User: The target is Immunity protein 53: MIVRGWSNGSPRLSGAGYGLRLSAADRDQHFRREWTFVEIDLGPYGMTNVALSASFWRTCIELRCADVGHWLVAQQLAPWPKGAPPHLNLEHLGDARFRLTNQK

The starting antibody Fv, numbered sequentially along each chain, is: VH: QVQLVQSGAEVKKPGASVKVSCKAFGYTSTHYRIHWVRQAPGQGLEWVGWIIMSDGETNYAQKFQGRVTMTRDTSISTAYMELSRLRSDDTAVYYCARFVTGRMSLDIWGQGTMVTVSS VL: DIQMTQSPSSVSASVGDRVTIACRASESVSGFFNWYQQRPGKAPQLLIYAASKLQSGVPSRFSGSGSGTDFTLTINSLQPEDFATYYCQQYSRGKATFGGGTKLEIK

In silico complex, binder last:
């Protein structure tokens, strides 16, 4: 699925304040309400676990994760100009497991 | 009902290998992970590693790297753990357990397989 | 390597008592934290996941709390079946670590 970079109001180069933003259609297709967490494979940067908040199932469809933020910075995709977040590939590997890759 | 059933007890000599099996019943998917955890007599739980059933990817605790091999056969819903160059301190009960990625936890455990390593 | 320090290593208590078991991680584990119960001669069983969520079928007298590095398991009003060994466990970066265990014995 194609996802967008997300940041809060004060993201840091450490990766804090970053994450991924999904559409409601992709959330409903690829995520299950009984999941508390998902695992994201960041390739050379290892695996990370991301909590699914209650707001993920409402209006704020975001996977908030400092390790994803660190990955974004290392890929030279973060920080980005306001209104111009990067587009990324989040591949569903089955179960609650995904792989994040840079979209060319 | 979901359950894990392991192979029977093994007695081995130092330097040998052992292969323990873990068969899953009541599963409808191969999208799960099997962890292996051992427990020496009177001791705590020690994580050995995991295998992903769908693609065979593995991850091992550093202590076991180079001595453990985990494999699976999806056609019979069975995971395997092989431990080589056995030592007396490998004497333990070896458990398999299902890892639920959405919960990051081991929710279903096999009955355990006693492996005794003695000269 | 994340190390898990579990305390006490053993505790004696009576039926009806309240018991608290502590576990400390050597670095933050962000709530990816579980508790297991192991009765004598049996395989471990999942008790609590995500620091505070009860596994299906677990009685409400069990509760978990904590975040970051410090986690606790509480058993309110001990029952005879609760005399067992309890293990904390974290999972991060593709690897699991168990605490050393707490043996809960009848007084």
């Amino acid at each position: 699925m194609i996802v967008r970079g997300w940041s809060n109001g004060s993201p840091r180069l450490s990766g804090a304040g970053y994450g991924l933003r999904l559409s409601a259609a992709d959330r409903d297709q690829h995520f299950r309400r009984e999941w508390t967490f998902v695992e994201i494979d960041l390739g050379p940067y290892g695996m990370t676990n991301v909590a699914l908040s209650a707001s993920f199932w409402r209006t704020c469809i975001e996977l908030r994760c400092a390790d994803v933020g660190h990955w974004l910075v290392a890929q030279q995709l973060a920080p980005w100009p306001k209104g111009a977040p990067p587009h990324l590939n989040l591949e569903h590997l089955g179960d609650a497991r995904f792989r994040l890759t840079n979209q060319k | 009902q979901v359950q894990l059933v392991q192979s029977g007890a093994e007695v081995k000599k130092p330097g040998a290998s052992v292969k323990v099996s873990c068969k899953a019943f009541g599963y409808t998917s191969t999208h799960y992970r099997i962890h292996w955890v051992r427990q020496a007599p009177g001791q705590g739980l020690e994580w050995v590693g995991w295998i992903i059933m769908s693609d065979g990817e593995t991850n091992y605790a550093q202590k076991f790297q180079g001595r453990v091999t985990m494999t699976r056969d999806t056609s019979i819903s069975t995971a395997y753990m092989e431990l080589s160059r056995l030592r007396s301190d490998d004497t333990a009960v070896y458990y398999c357990a299902r890892f639920v990625t959405g919960r990051m936890s081991l929710d279903i455990w096999g009955q355990g397989t006693m492996v005794t390593v003695s000269s | 390597d994340i190390q898990m320090t579990q305390s006490p290593s053993s505790v004696s208590a009576s039926v009806g008592d309240r018991v608290t078991i502590a576990c400390r991680a050597s670095e933050s584990v962000s709530g990816f934290f579980n508790w297991y119960q192991q009765r004598p001669g049996k395989a471990p069983q999942l008790l609590i996941y995500a620091a505070s969520k009860l596994q299906s079928g677990v009685p409400s007298r069990f509760s978990g709390s904590g975040s970051g590095t410090d986690f606790t398991l509480t058993i309110n009003s001990l029952q005879p079946e609760d005399f067992a060994t309890y293990y904390c466990q974290q999972y991060s970066r593709g690897k699991a670590t168990f605490g050393g265990g707490t043996k809960l014995e009848i007084k």

Model: All structures and binding outcomes here are computed predictions rather than measurements.

User: Following heavy Glu57Asp, how does binding compare with the start?

Model: It is predicted to be worse. Aspartate keeps the charge on a shorter side chain, but neither design has a reliable pose to explain the drop.

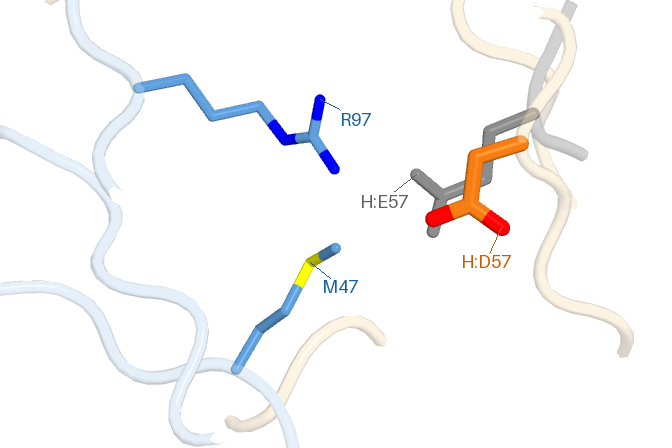
Heavy Glu57Asp is shown with target Met47 and Arg97, the old side chain gray, the new one orange and target residues blue. The close-ups each come from a single predicted structure, whose polar contacts are dashed; only those that persist from model to model count as bonds in the text.

User: True or false: heavy Arg33His and Arg103Val with light Tyr91Ser change binding very little.

Model: False; predicted binding deteriorates. Two positive charges and a tyrosine ring go at once, and with the poses uncertain, no contact accounts for the loss.

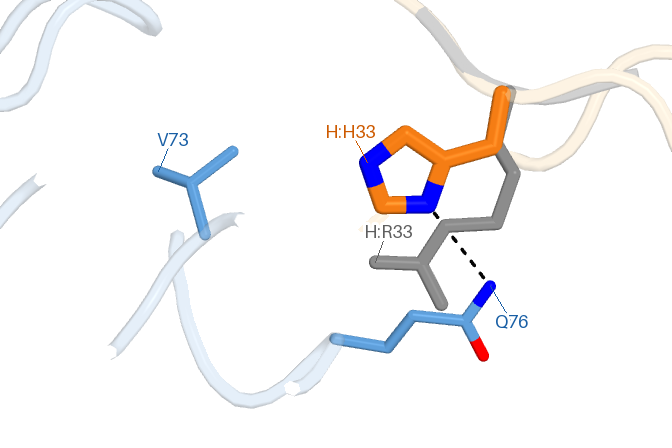
Heavy Arg33His appears with target Val73 and Gln76, the old binder overlaid on the new pose.

User: After heavy His31Gly and Thr101Pro with light Arg93Lys, does the antibody attach better?

Model: No, it is expected to attach about as before. Its placement remains uncertain, and the start is still the best design so far.

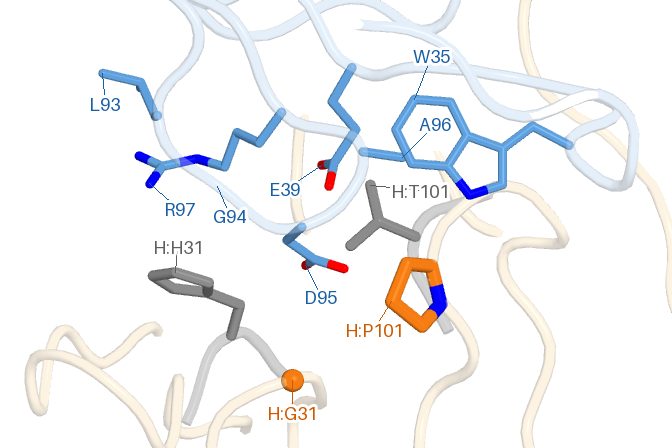
Heavy Thr101Pro and His31Gly appear with target Trp35, Glu39 and Leu93 through Arg97.

User: How does a variant with heavy Met104Leu plus light Tyr91Asn and Ser92Thr compare?

Model: It is predicted to bind far better and becomes the best design so far. A credible pose emerges, with heavy Leu104 in CDR-H3 resting against target strand residues Phe37, Glu39 and Asn49. Light Asn91 and Thr92 in CDR-L3 only graze target Asn49. Branched leucine may fit this surface better than flexible methionine, but no mutation is tested alone.

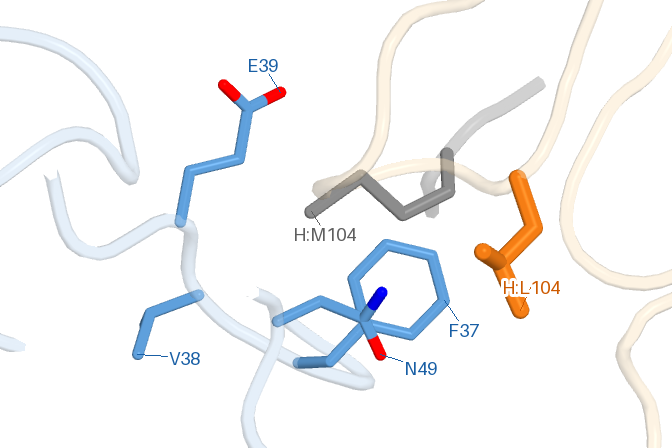
Heavy Met104Leu appears with target Phe37, Val38, Glu39 and Asn49.

User: Taking the starting design as the reference for a variant that comes just before that one, what do heavy His31Tyr, Arg33His and Met104Leu do to binding?

Model: That earlier variant is predicted to bind worse than the start and is dropped, with no dependable pose to explain why. Heavy Leu104 therefore does not guarantee a gain. It goes forward only in the combination with light Asn91 and Thr92.

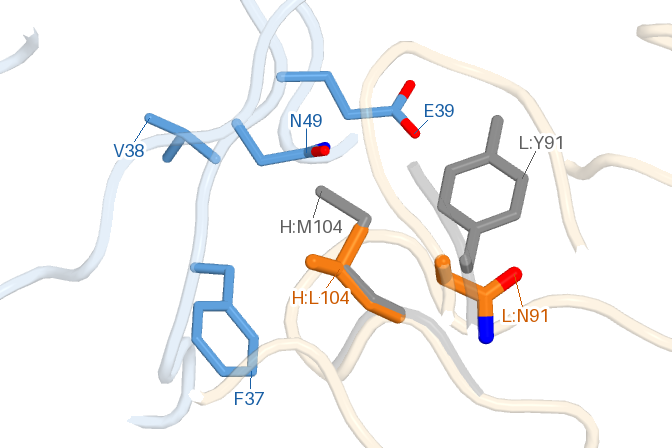
Heavy Met104Leu and light Tyr91Asn appear with target Phe37, Val38, Glu39 and Asn49.

User: True or false: against the best design so far, heavy His31Gly, Thr101Pro and Leu104Met change little.

Model: False; predicted binding deteriorates sharply, and the pose becomes uncertain again. Beforehand, heavy His31 lies against target Gly94, while heavy Thr101 contacts target Glu39 and Ala96 and hydrogen-bonds to Asp95. Proline cannot donate a hydrogen bond, which may matter, but the histidine and leucine disappear too.

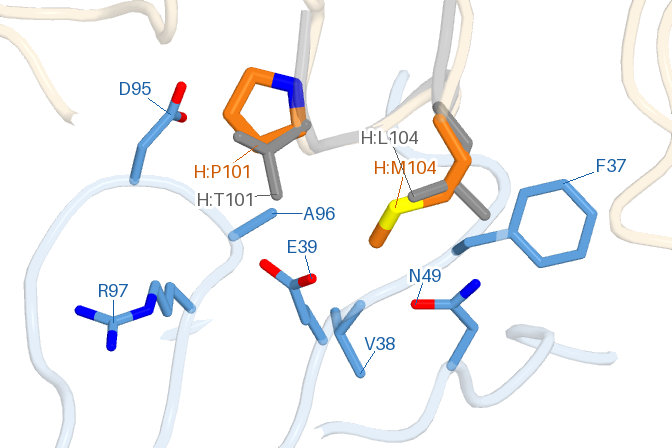
Heavy Thr101Pro and Leu104Met appear with target Phe37, Glu39, Asn49, Asp95 and Ala96.

User: Does heavy His31Asn make it attach better?

Model: Yes, it is predicted to attach better, and the mutation is kept. In CDR-H1, histidine's packing against target Gly94 gives way to faint contact with Gly94 and Asp95. Heavy Leu104 also loses contact with target Glu39, and light Arg93 with target Met47, so the contacts do not explain the gain.

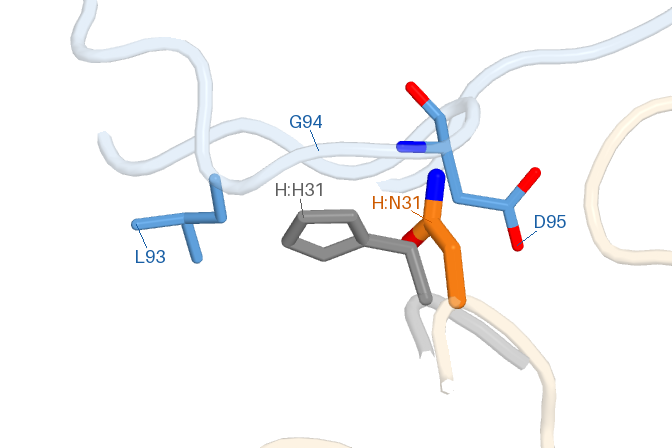
Heavy His31Asn appears with target Leu93, Gly94 and Asp95.

User: Following heavy Gly102Ala, how does binding compare?

Model: It is predicted to be far worse. This CDR-H3 glycine forms backbone-to-backbone hydrogen bonds with target Thr36 and Phe37, whereas the alanine variant has no reliable pose. In this background, the added methyl may hinder that close approach.

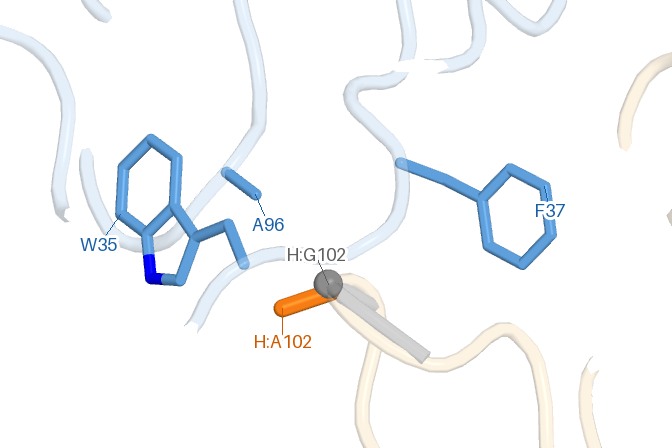
Heavy Gly102Ala appears with target Trp35, Phe37 and Ala96.

User: True or false: light Asn91Tyr makes little difference.

Model: False; predicted binding improves, so the starting tyrosine returns. Asparagine only brushes target Asn49. Tyrosine reaches target Glu39, packing against it and hydrogen-bonding to it, while its backbone bonds to target Asn49. Light Arg93 loses its own backbone bond to that residue. The earlier large gain thus probably comes from heavy Leu104, light Thr92 or both.

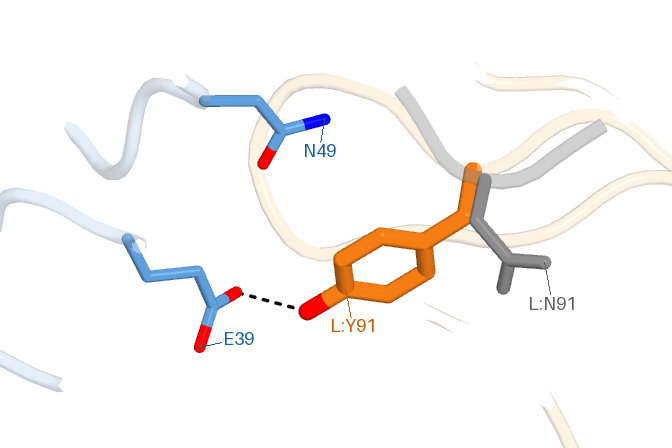
Light Asn91Tyr appears with target Glu39 and Asn49.

User: After heavy Arg103Lys, does it attach better?

Model: No, predicted binding is about the same, and arginine stays. Either positive side chain in CDR-H3 just skims target Phe37. A new salt bridge between heavy Asp55 and target Arg97 brings no clear benefit.

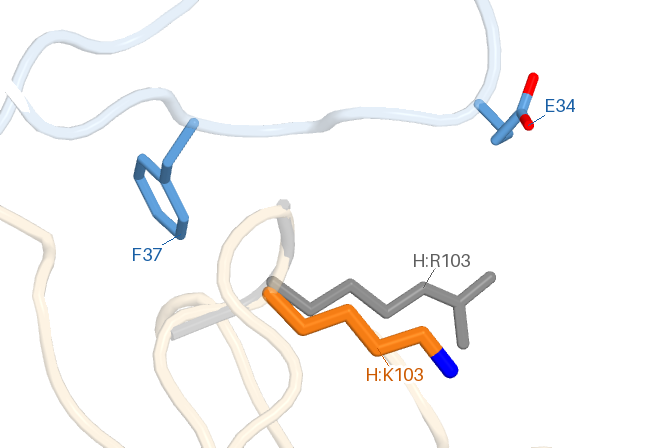
Heavy Arg103Lys appears with target Glu34 and Phe37.

User: How does heavy Asn31Arg compare with the best design so far?

Model: It is expected to bind far worse. By now heavy Asn31 nestles against target Gly94 and Asp95, while arginine makes only glancing contact with Asp95 despite their opposite charges. It may be too long for this loop.

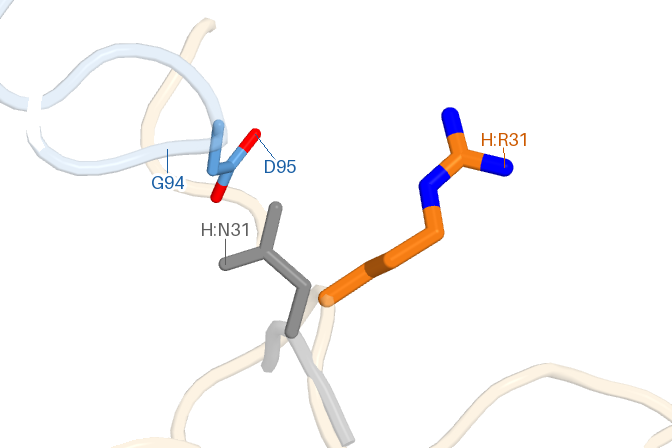
Heavy Asn31Arg appears with target Gly94 and Asp95.

User: True or false: heavy Glu57Ser and Gly102Ala with light Gly31Ile change binding very little.

Model: False; predicted binding improves, and all three are kept. Heavy Glu57 in CDR-H2 forms a salt bridge with target Arg97 but sits near the like charge of target Asp41; serine gives up both. Heavy Ala102 retains the backbone bonds and adds packing against target Trp35. Light Ile31 in CDR-L1 rests on target Phe37, which glycine hardly reaches. Since alanine alone fares badly in an earlier background, its value seems to depend on its surroundings, and credit cannot be divided.

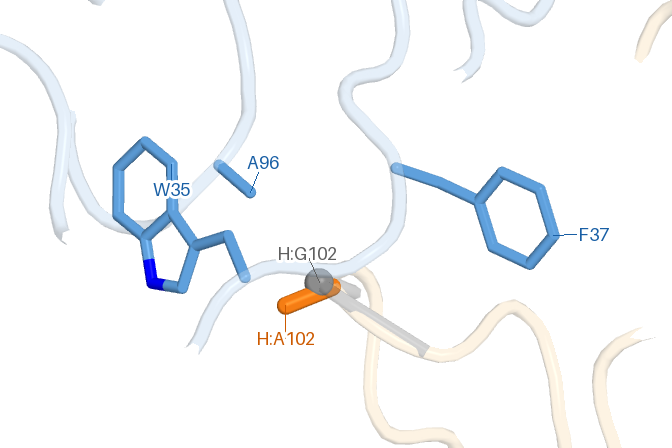
Heavy Gly102Ala appears with target Trp35, Phe37 and Ala96.

User: Does it attach better after heavy Arg103Gly?

Model: No, it is predicted to attach far less well. Both residues scarcely meet target Phe37, so contacts offer no explanation. Glycine may make CDR-H3 too flexible, or remove a useful charge that lysine preserves.

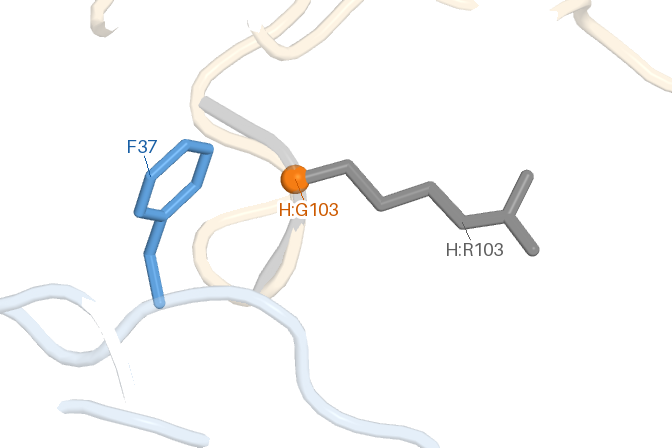
Heavy Arg103Gly appears with target Phe37.

User: Following light Phe32Tyr, how does binding compare?

Model: It is predicted to be comparable, so phenylalanine stays. Either ring in CDR-L1 lies against target Phe37 and Asn49. Tyrosine adds a hydrogen bond to the latter's backbone, perhaps only repaying the cost of taking its hydroxyl out of water.

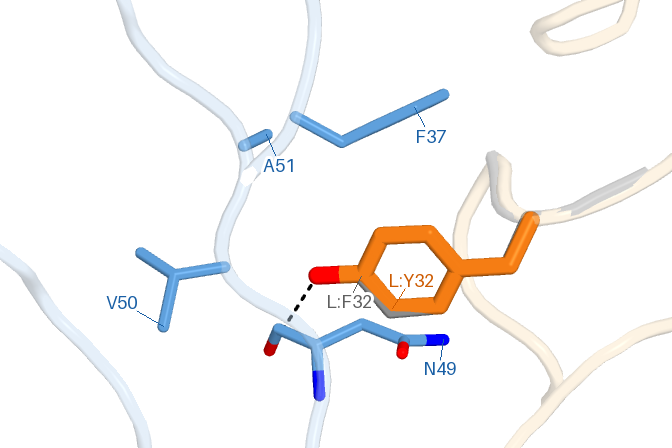
Light Phe32Tyr appears with target Phe37, Asn49, Val50 and Ala51.

User: True or false: heavy Ala102Gly and Leu104Phe with light Lys95Arg change little.

Model: False; predicted binding deteriorates. Heavy Gly102 keeps the backbone bonds but loses target Trp35. Heavy Phe104 adds target Val38 and Glu39 to leucine's contacts, possibly crowding the site. Neither residue at light 95 holds a steady contact. Elsewhere, light Arg93 regains its backbone bond to target Asn49, and light Lys53 leaves target Thr36. No single mutation can be blamed.

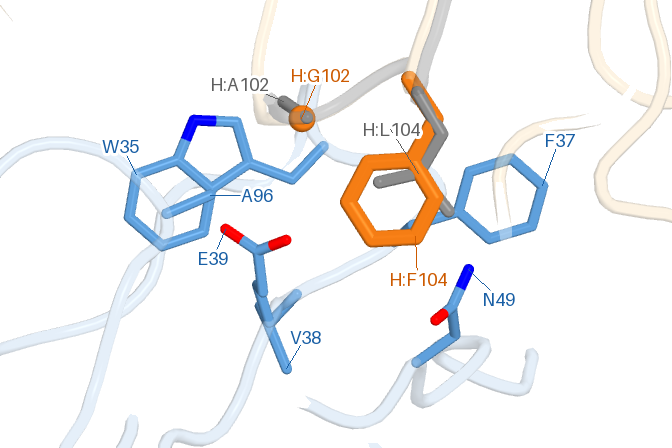
Heavy Ala102Gly and Leu104Phe appear with target Trp35, Phe37, Val38, Glu39, Asn49 and Ala96.

User: Which design is best overall, and what does this target want?

Model: The best carries heavy His31Asn, Glu57Ser, Gly102Ala and Met104Leu with light Gly31Ile and Ser92Thr, and is predicted to bind far better than the start: VH: QVQLVQSGAEVKKPGASVKVSCKAFGYTSTNYRIHWVRQAPGQGLEWVGWIIMSDGSTNYAQKFQGRVTMTRDTSISTAYMELSRLRSDDTAVYYCARFVTARLSLDIWGQGTMVTVSS VL: DIQMTQSPSSVSASVGDRVTIACRASESVSIFFNWYQQRPGKAPQLLIYAASKLQSGVPSRFSGSGSGTDFTLTINSLQPEDFATYYCQQYTRGKATFGGGTKLEIK

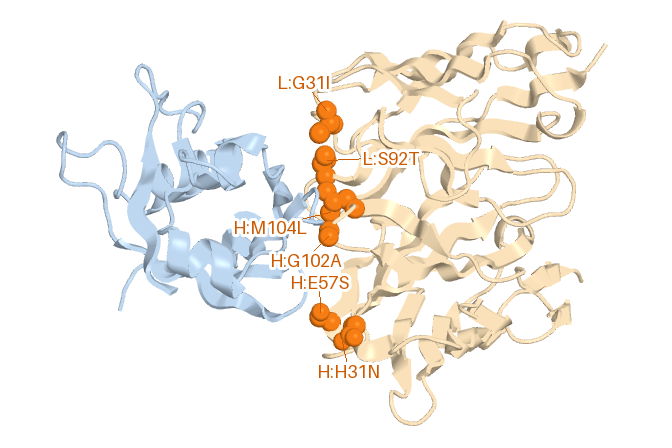
The whole complex shows the target in pale blue and the antibody in pale orange, with side chains differing from the start as orange spheres.

The predictions favor nonpolar packing around target Phe37, supplied by heavy Leu104 and light Ile31, Phe32 and Ala50. They also favor polar partners for the target's acids: heavy Arg33 and light Tyr91 for Glu39, heavy Thr101 for Asp95, and light Arg93 for Asp67. A small residue at heavy 102 pairs with the backbone of target Thr36 and Phe37, with context deciding between glycine and alanine.

Heavy 31 does best with compact, polar asparagine, and heavy 103 accepts arginine or lysine. The predictions argue against arginine at heavy 31, glycine at heavy 103 and asparagine at light 91, and against assuming that an extra contact means stronger binding.